# Designing a minibinder for a bacterial four helix bundle protein

The target is a bacterial four helix bundle protein.

Target sequence: MVILDYKGYKENKGYKSLPFYVQSEIIYDFTVEFCDRYVDKRSRTHDQMVQSGRSGKQNIAEGYLQKSIEGKLKLLGVSRGSLEELLNDYQDFLRQRGLPLWKPDSSKAQAVRRLVYNDYNSYKNYKVYISGPEEAANCMVCLINQTNQLLDQKLRWLEEKFVKEGGFRENLFKKRLEYRKSL

Starting binder: MDVLEFVKEIVKENDGDVDFMILRGDKDKHRIYIETPDDEPVLKPDEKKSVTKEELEKVIEYLKKNKIGVIEL

This is the structural model for those sequences.
Amino acid sequence: MVILDYKGYKENKGYKSLPFYVQSEIIYDFTVEFCDRYVDKRSRTHDQMVQSGRSGKQNIAEGYLQKSIEGKLKLLGVSRGSLEELLNDYQDFLRQRGLPLWKPDSSKAQAVRRLVYNDYNSYKNYKVYISGPEEAANCMVCLINQTNQLLDQKLRWLEEKFVKEGGFRENLFKKRLEYRKSL
Amino acid sequence: MDVLEFVKEIVKENDGDVDFMILRGDKDKHRIYIETPDDEPVLKPDEKKSVTKEELEKVIEYLKKNKIGVIEL
Repeated sequence: MVILDYKGYKENKGYKSLPFYVQSEIIYDFTVEFCDRYVDKRSRTHDQMVQSGRSGKQNIAEGYLQKSIEGKLKLLGVSRGSLEELLNDYQDFLRQRGLPLWKPDSSKAQAVRRLVYNDYNSYKNYKVYISGPEEAANCMVCLINQTNQLLDQKLRWLEEKFVKEGGFRENLFKKRLEYRKSL
Repeated sequence: MDVLEFVKEIVKENDGDVDFMILRGDKDKHRIYIETPDDEPVLKPDEKKSVTKEELEKVIEYLKKNKIGVIEL
């Protein structure tokens, strides 16, 4: 896997350097801290939120270890579903506490969304939002929506590729036919 | 090396089996991520340059014309 950053420097860091993987890692780490601060430890929601964050990250990692488009589609789909559940949990947190959900075009939401474009995108940049429950939940709503936007595009592309080009086994069969014809 | 020429080389080297992910930063601070089948390519670091809007648009046009996967944020 070859990655260019905005500086044009080429570095092979594998799937762990992909934007939506880095984002999913930040979401998981932030959600652990969020739950520690703002969600009752005895509530099933506490463990369910942490588990959804973990699943969101882990299924991206496992999807990229797949040999087949079908396997990748399945696991990235599980990640997308886990992140949607987590998004709903953050939105429910805001609603149940009478806290506002920031509009996408608001200055507060735009400030959070700009963080992904920083030269050094890490949990540290998002951690500043953990200090208040409104800011923390809205920070995650923004980041999860950005992550879902990338995952949705990736899933659509993989679906198109599968329909057009076939799966791993179908492509292996095609390659064997091409070899036999060249003899 | 020109960004478009570098992208074309990677696409050719991998027979089009590559996918692209693009982050549209402020002004001329765009990032291009390339997924290749080879996890450990023998490639030297290239010149440190930001990808400009004009450079990015040329890359996207090339990738779409050649039916290469592109996703964006």

All structures here are computed, and each substitution's effect is inferred from those predictions rather than measured.

## The last strand and its partners

Do Lys49→Ala, Glu72→Lys and Leu73→Phe together improve or worsen the starting design's predicted binding? They worsen it greatly. Binder Leu73 originally sits against target Val116, Gln146, Gln149 and Leu150, and the backbone of Glu72 hydrogen-bonds to target Gln153. The variant cannot be placed reliably, so the cause is unclear.

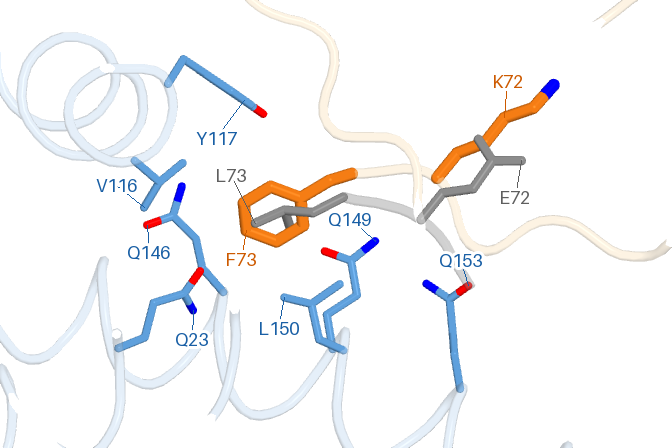
Leu73→Phe and Glu72→Lys near target Val116, Leu150 and Gln153, with old side chains gray, new ones orange and target residues blue. These views use one predicted model apiece and draw its polar contacts as dashes; the discussion ignores those that don't recur across predictions.

True or false: Asp39→Phe, Lys49→Arg and Leu73→Pro change predicted binding very little. False; it deteriorates sharply. Phe39 trades hydrogen bonds with target Met1 and Asn12 for packing around Tyr64 and Trp157, and Arg49 pairs with target Asp119. But Pro73 only grazes the target, and the binder shifts, breaking its Asp19 hydrogen bond to target Trp157. The new contacts apparently cannot compensate.

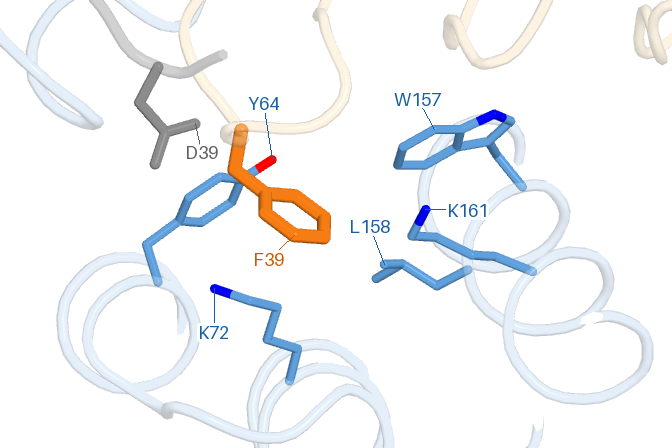
Asp39→Phe near target Tyr64, Lys72 and Trp157, with the old binder overlaid on the new pose.

Is predicted binding gained or reduced with Phe6→Trp, Tyr33→Phe and Ile71→Glu? Reduced, by a lot. Trp6 loses contact with target Leu4, while Phe33 stays against target Pro19 as the binder moves. Glu71 leaves target Leu150 and Lys154, pairing with Arg156 but approaching the like-charged Glu160. A charge may be a poor replacement for greasy packing here.

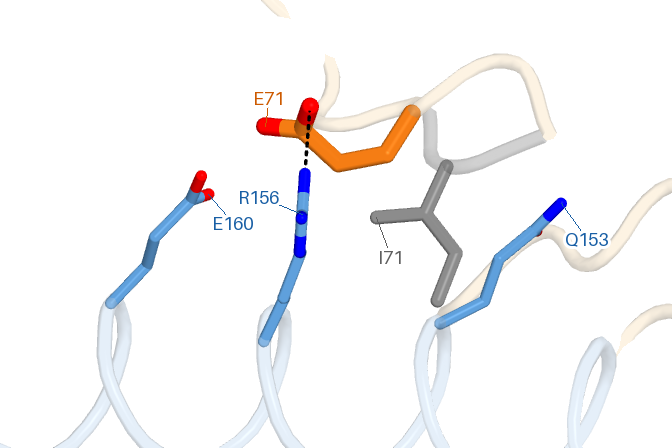
Ile71→Glu near target Gln153, Arg156 and Glu160, with the old binder overlaid on the new pose.

With Ile10→Asp and Ile34→Leu, is predicted binding increased, decreased or unchanged? Decreased. Asp10 gains a hydrogen bond to target Tyr6, but the binder shifts and both position 34 and Phe6 lose hold of target Leu4. That lost hydrophobic contact may outweigh the new bond.

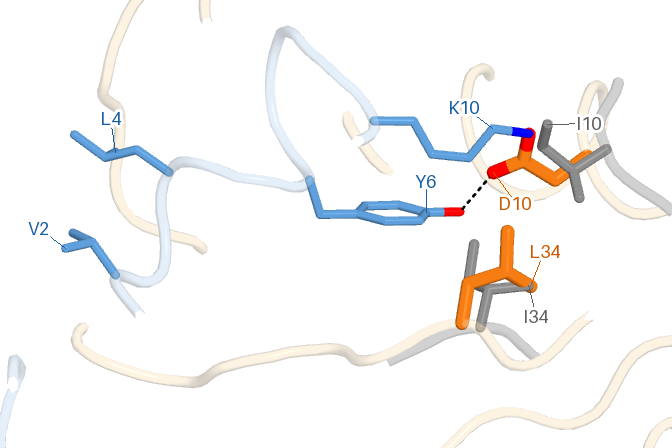
Ile34→Leu and Ile10→Asp near target Leu4 and Tyr6.

Are Ile71→Leu and Glu72→Ile tolerated without loss of predicted affinity? Yes, and it even improves, making this the working design. Leu71 still rests on target Leu150, Gln153 and Lys154, and Ile72 keeps the backbone bond to Gln153. Unchanged contacts don't explain the gain, though isoleucine's preference for strands might help at 72.

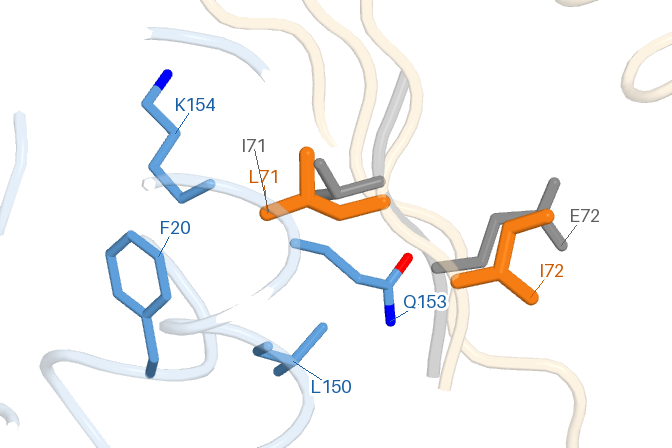
Ile71→Leu and Glu72→Ile near target Leu150, Gln153 and Lys154.

Can you tell whether Ile32→Leu with Leu73→Phe improves or worsens modelled binding? It worsens it greatly. The old residues touch target Leu4 and the patch around Leu150, respectively, while the variant finds no dependable placement. Phe73 has now accompanied that result twice.

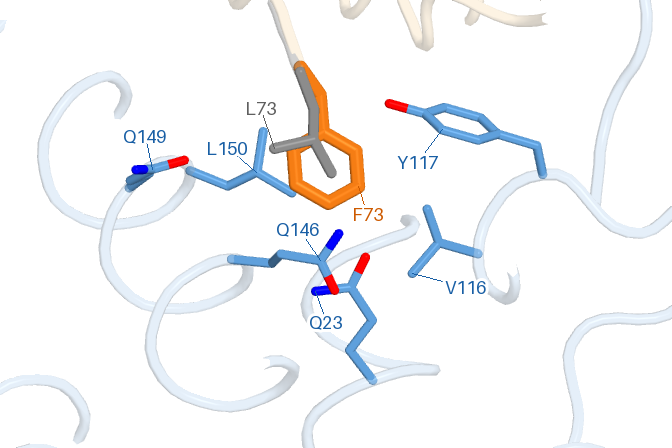
Leu73→Phe near target Val116, Gln146, Gln149 and Leu150.

## The central strands and nearby loops

True or false: Asp19→Gly, Arg24→Val and Asp28→Glu leave predicted binding much as it is. False; it deteriorates. Glycine cannot make Asp19's salt bridge to target Lys154 or its hydrogen bond to Trp157, the likeliest cost. Position 24 skims target Tyr117 either way, and Glu28 exchanges packing on target Met1 for a faint touch on Tyr6.

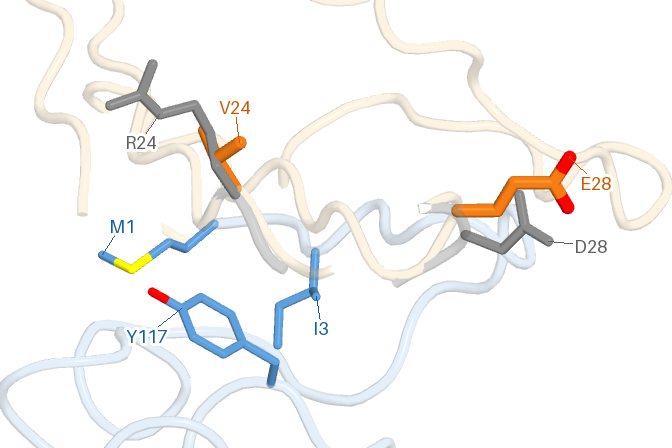
Asp28→Glu and Arg24→Val near target Met1, Ile3 and Tyr117.

Do Val51→Leu, Lys67→Ala and Val70→Tyr bring a gain or a reduction in expected binding? A reduction. The binder shifts, and position 51 moves from target Leu4 to Tyr6. Positions 67 and 70 hardly reach the target before or after, so the contacts offer no clear explanation.

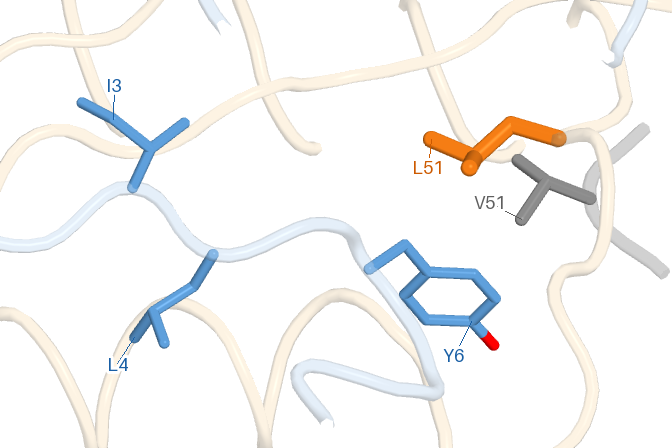
Val51→Leu near target Ile3, Leu4 and Tyr6.

How would you classify predicted binding with Phe6→Val, Tyr33→Gln and Leu73→Phe: increased, decreased or unchanged? Greatly decreased. Phe6's ring lay on target Leu4 and Tyr33's on target Tyr9 and Pro19; without them, and with Phe73, no trustworthy complex emerges. Phenylalanine may be too bulky for Leu73's niche, although it is never tested alone.

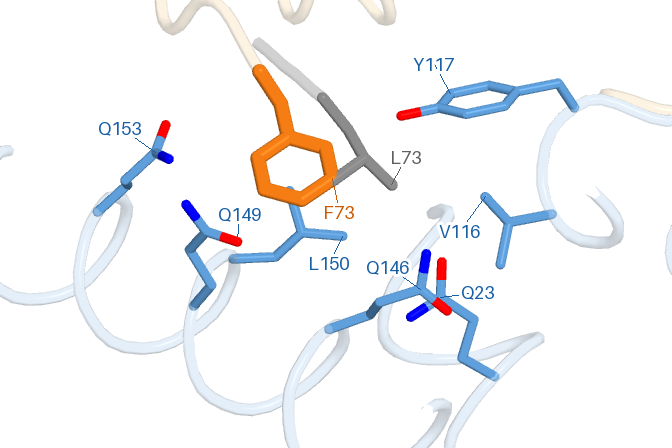
Leu73→Phe near target Val116, Tyr117, Gln149 and Leu150.

## The long loop and the interface edges

Can the working design take Pro41→Asp, Lys48→Glu and Leu71→Ile without losing predicted affinity? Yes, it is about unchanged, and the variant is not kept. Despite a shift, positions 41 and 48 remain marginal, and Ile71 touches the same target residues as leucine. Either branched hydrophobic side chain seems to fit there.

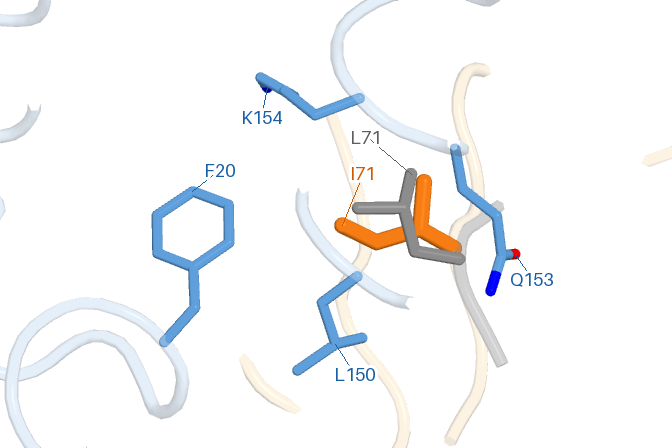
Leu71→Ile near target Leu150, Gln153 and Lys154.

Do Glu40→Gly and Gly69→Asp improve or worsen computed binding? They worsen it greatly. Neither position does more than brush the target, yet the binder moves: its Leu23 leaves target Pro19 and Tyr117, and its Asp19 loses target Trp157. Glycine permits unusual backbone angles, so adding or removing one may reshape these loops.

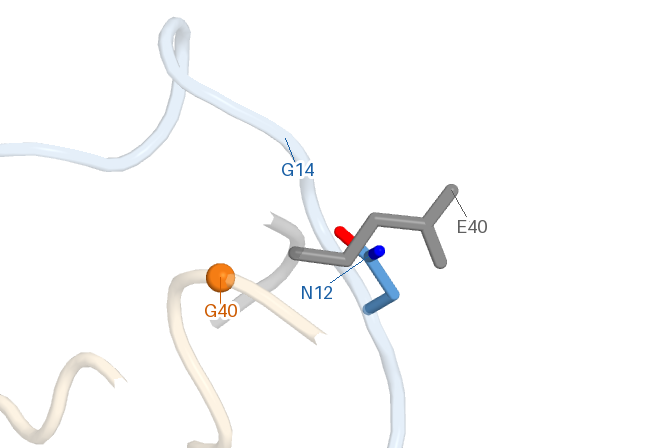
Glu40→Gly near target Asn12 and Gly14.

True or false: Leu43→Ala, Glu47→Tyr and Val51→Leu make little difference to predicted binding. True, and the working design stays. Position 43 lets go of target Tyr6 and Tyr9, position 51 lets go of target Leu4, and 47 has no stable contact either way. These peripheral contacts appear dispensable.

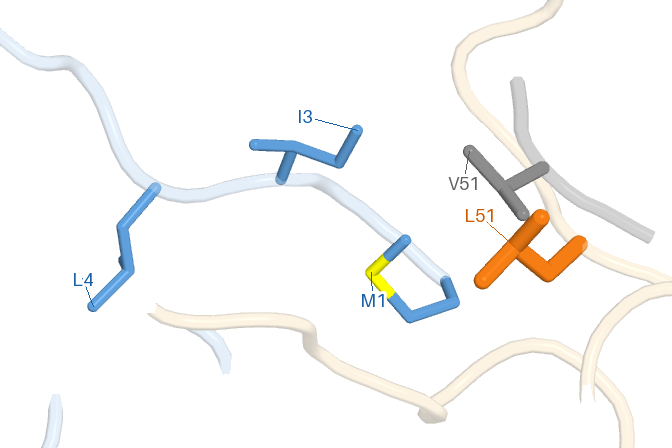
Val51→Leu near target Met1, Ile3 and Leu4.

Is modelled binding gained or reduced with Pro41→Ala and Val42→Ile? Neither; it is about the same, so neither substitution is kept. Both old residues only skim target Tyr9. After a shift, Ala41 is clear of the target and Ile42 grazes target Tyr9 and Lys10, so little seems at stake.

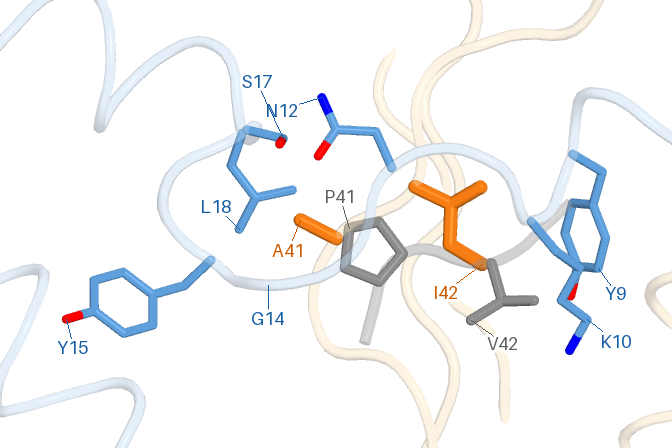
Pro41→Ala and Val42→Ile near target Tyr9, Lys10 and Asn12.

Do Asp39→His and Ile68→Tyr leave expected binding increased, decreased or unchanged? Decreased. The binder shifts, His39 loses aspartate's light touch on target Gly14, and position 68 still only brushes target Trp157. Such faint contacts don't account for the drop.

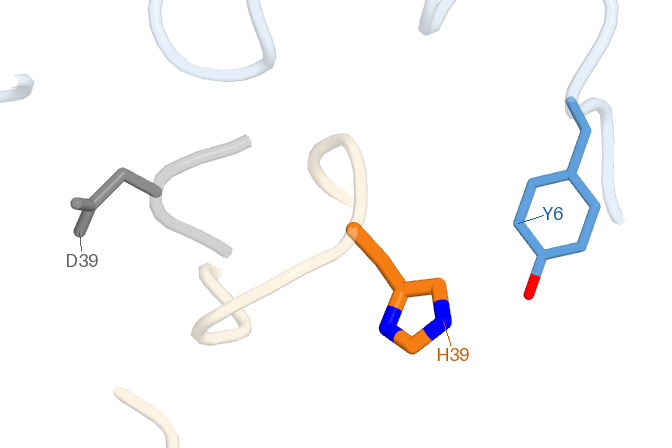
Asp39→His with target Tyr6, the old binder overlaid on the new pose.

Are Glu13→Lys, Tyr33→Phe and Lys44→Leu tolerated without loss of predicted affinity? Yes, it even improves, and this becomes the working design. Lys13 and Leu44 make no lasting target contact. Phe33 keeps target Pro19 and swaps Tyr9 for Tyr6. In the shifted complex, binder Leu23 also reaches Tyr6, and binder Asp39 hydrogen-bonds to the backbone of target Gly14 and Tyr15. These contacts may explain the gain, but no single substitution can claim it; Phe33 also featured in a much poorer variant.

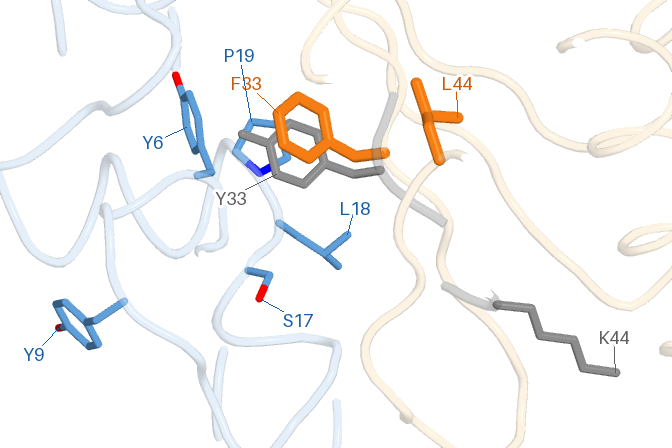
Tyr33→Phe and Lys44→Leu near target Tyr6, Tyr9 and Pro19.

Can you tell whether Glu40→Tyr with Leu43→Pro improves or worsens predicted binding? It worsens it. Tyr40 loses a faint contact with target Gly14, and Pro43 loses leucine's packing on target Ile3. Binder Leu23 and Phe33 also slip off target Tyr6, perhaps because proline constrains the loop and repositions the binder.

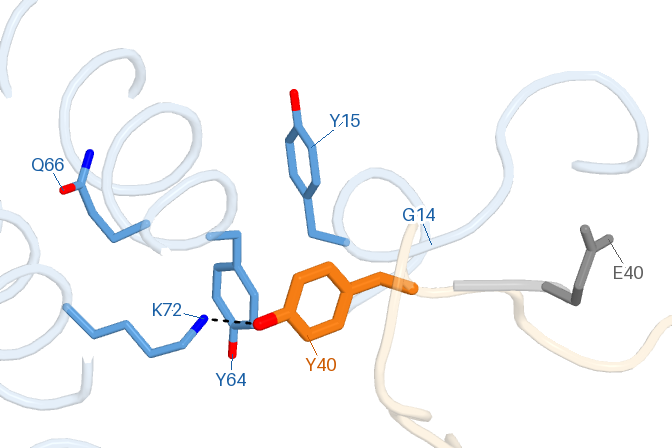
Glu40→Tyr near target Gly14 and Tyr15, with the old binder overlaid on the new pose.

## What this target wants

The best design carries Glu13→Lys, Tyr33→Phe, Lys44→Leu, Ile71→Leu and Glu72→Ile. It is predicted to bind better than the start, with a confidently modelled interface.

Final binder: MDVLEFVKEIVKKNDGDVDFMILRGDKDKHRIFIETPDDEPVLLPDEKKSVTKEELEKVIEYLKKNKIGVLIL

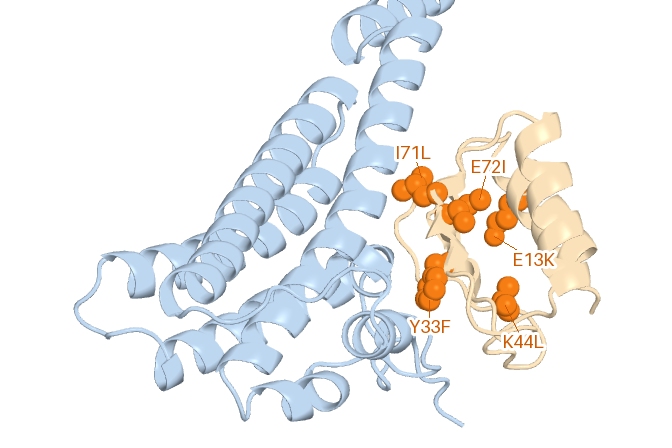
The final complex, with the target pale blue, the binder pale orange and side chains that differ from the start as orange spheres.

The predictions favor a hydrophobic strand end against the target helix bearing Leu150 and Gln153: leucine or isoleucine at binder position 71, a backbone hydrogen bond from Ile72, and leucine at 73. They also favor nonpolar cover for target Pro19, supplied by binder Met21, Leu23 and an aromatic ring at 33.

Polar anchors surround this packing. Binder Asp19 and Glu35 pair with target Lys154 while hydrogen-bonding to Trp157 and Tyr64, respectively. Binder Asp17 meets target Lys161, and binder Arg31 and Asp39 grip target backbone. Of these, only Asp19 and Asp39 were varied, and every variant replacing either fared worse.

Binder positions 41, 42, 47 and 48 look forgiving. With the caveat that substitutions always came in groups, the predictions argue against phenylalanine or proline at 73, an acid at 71, and adding or removing glycine or introducing proline where that could disturb the binder's backbone.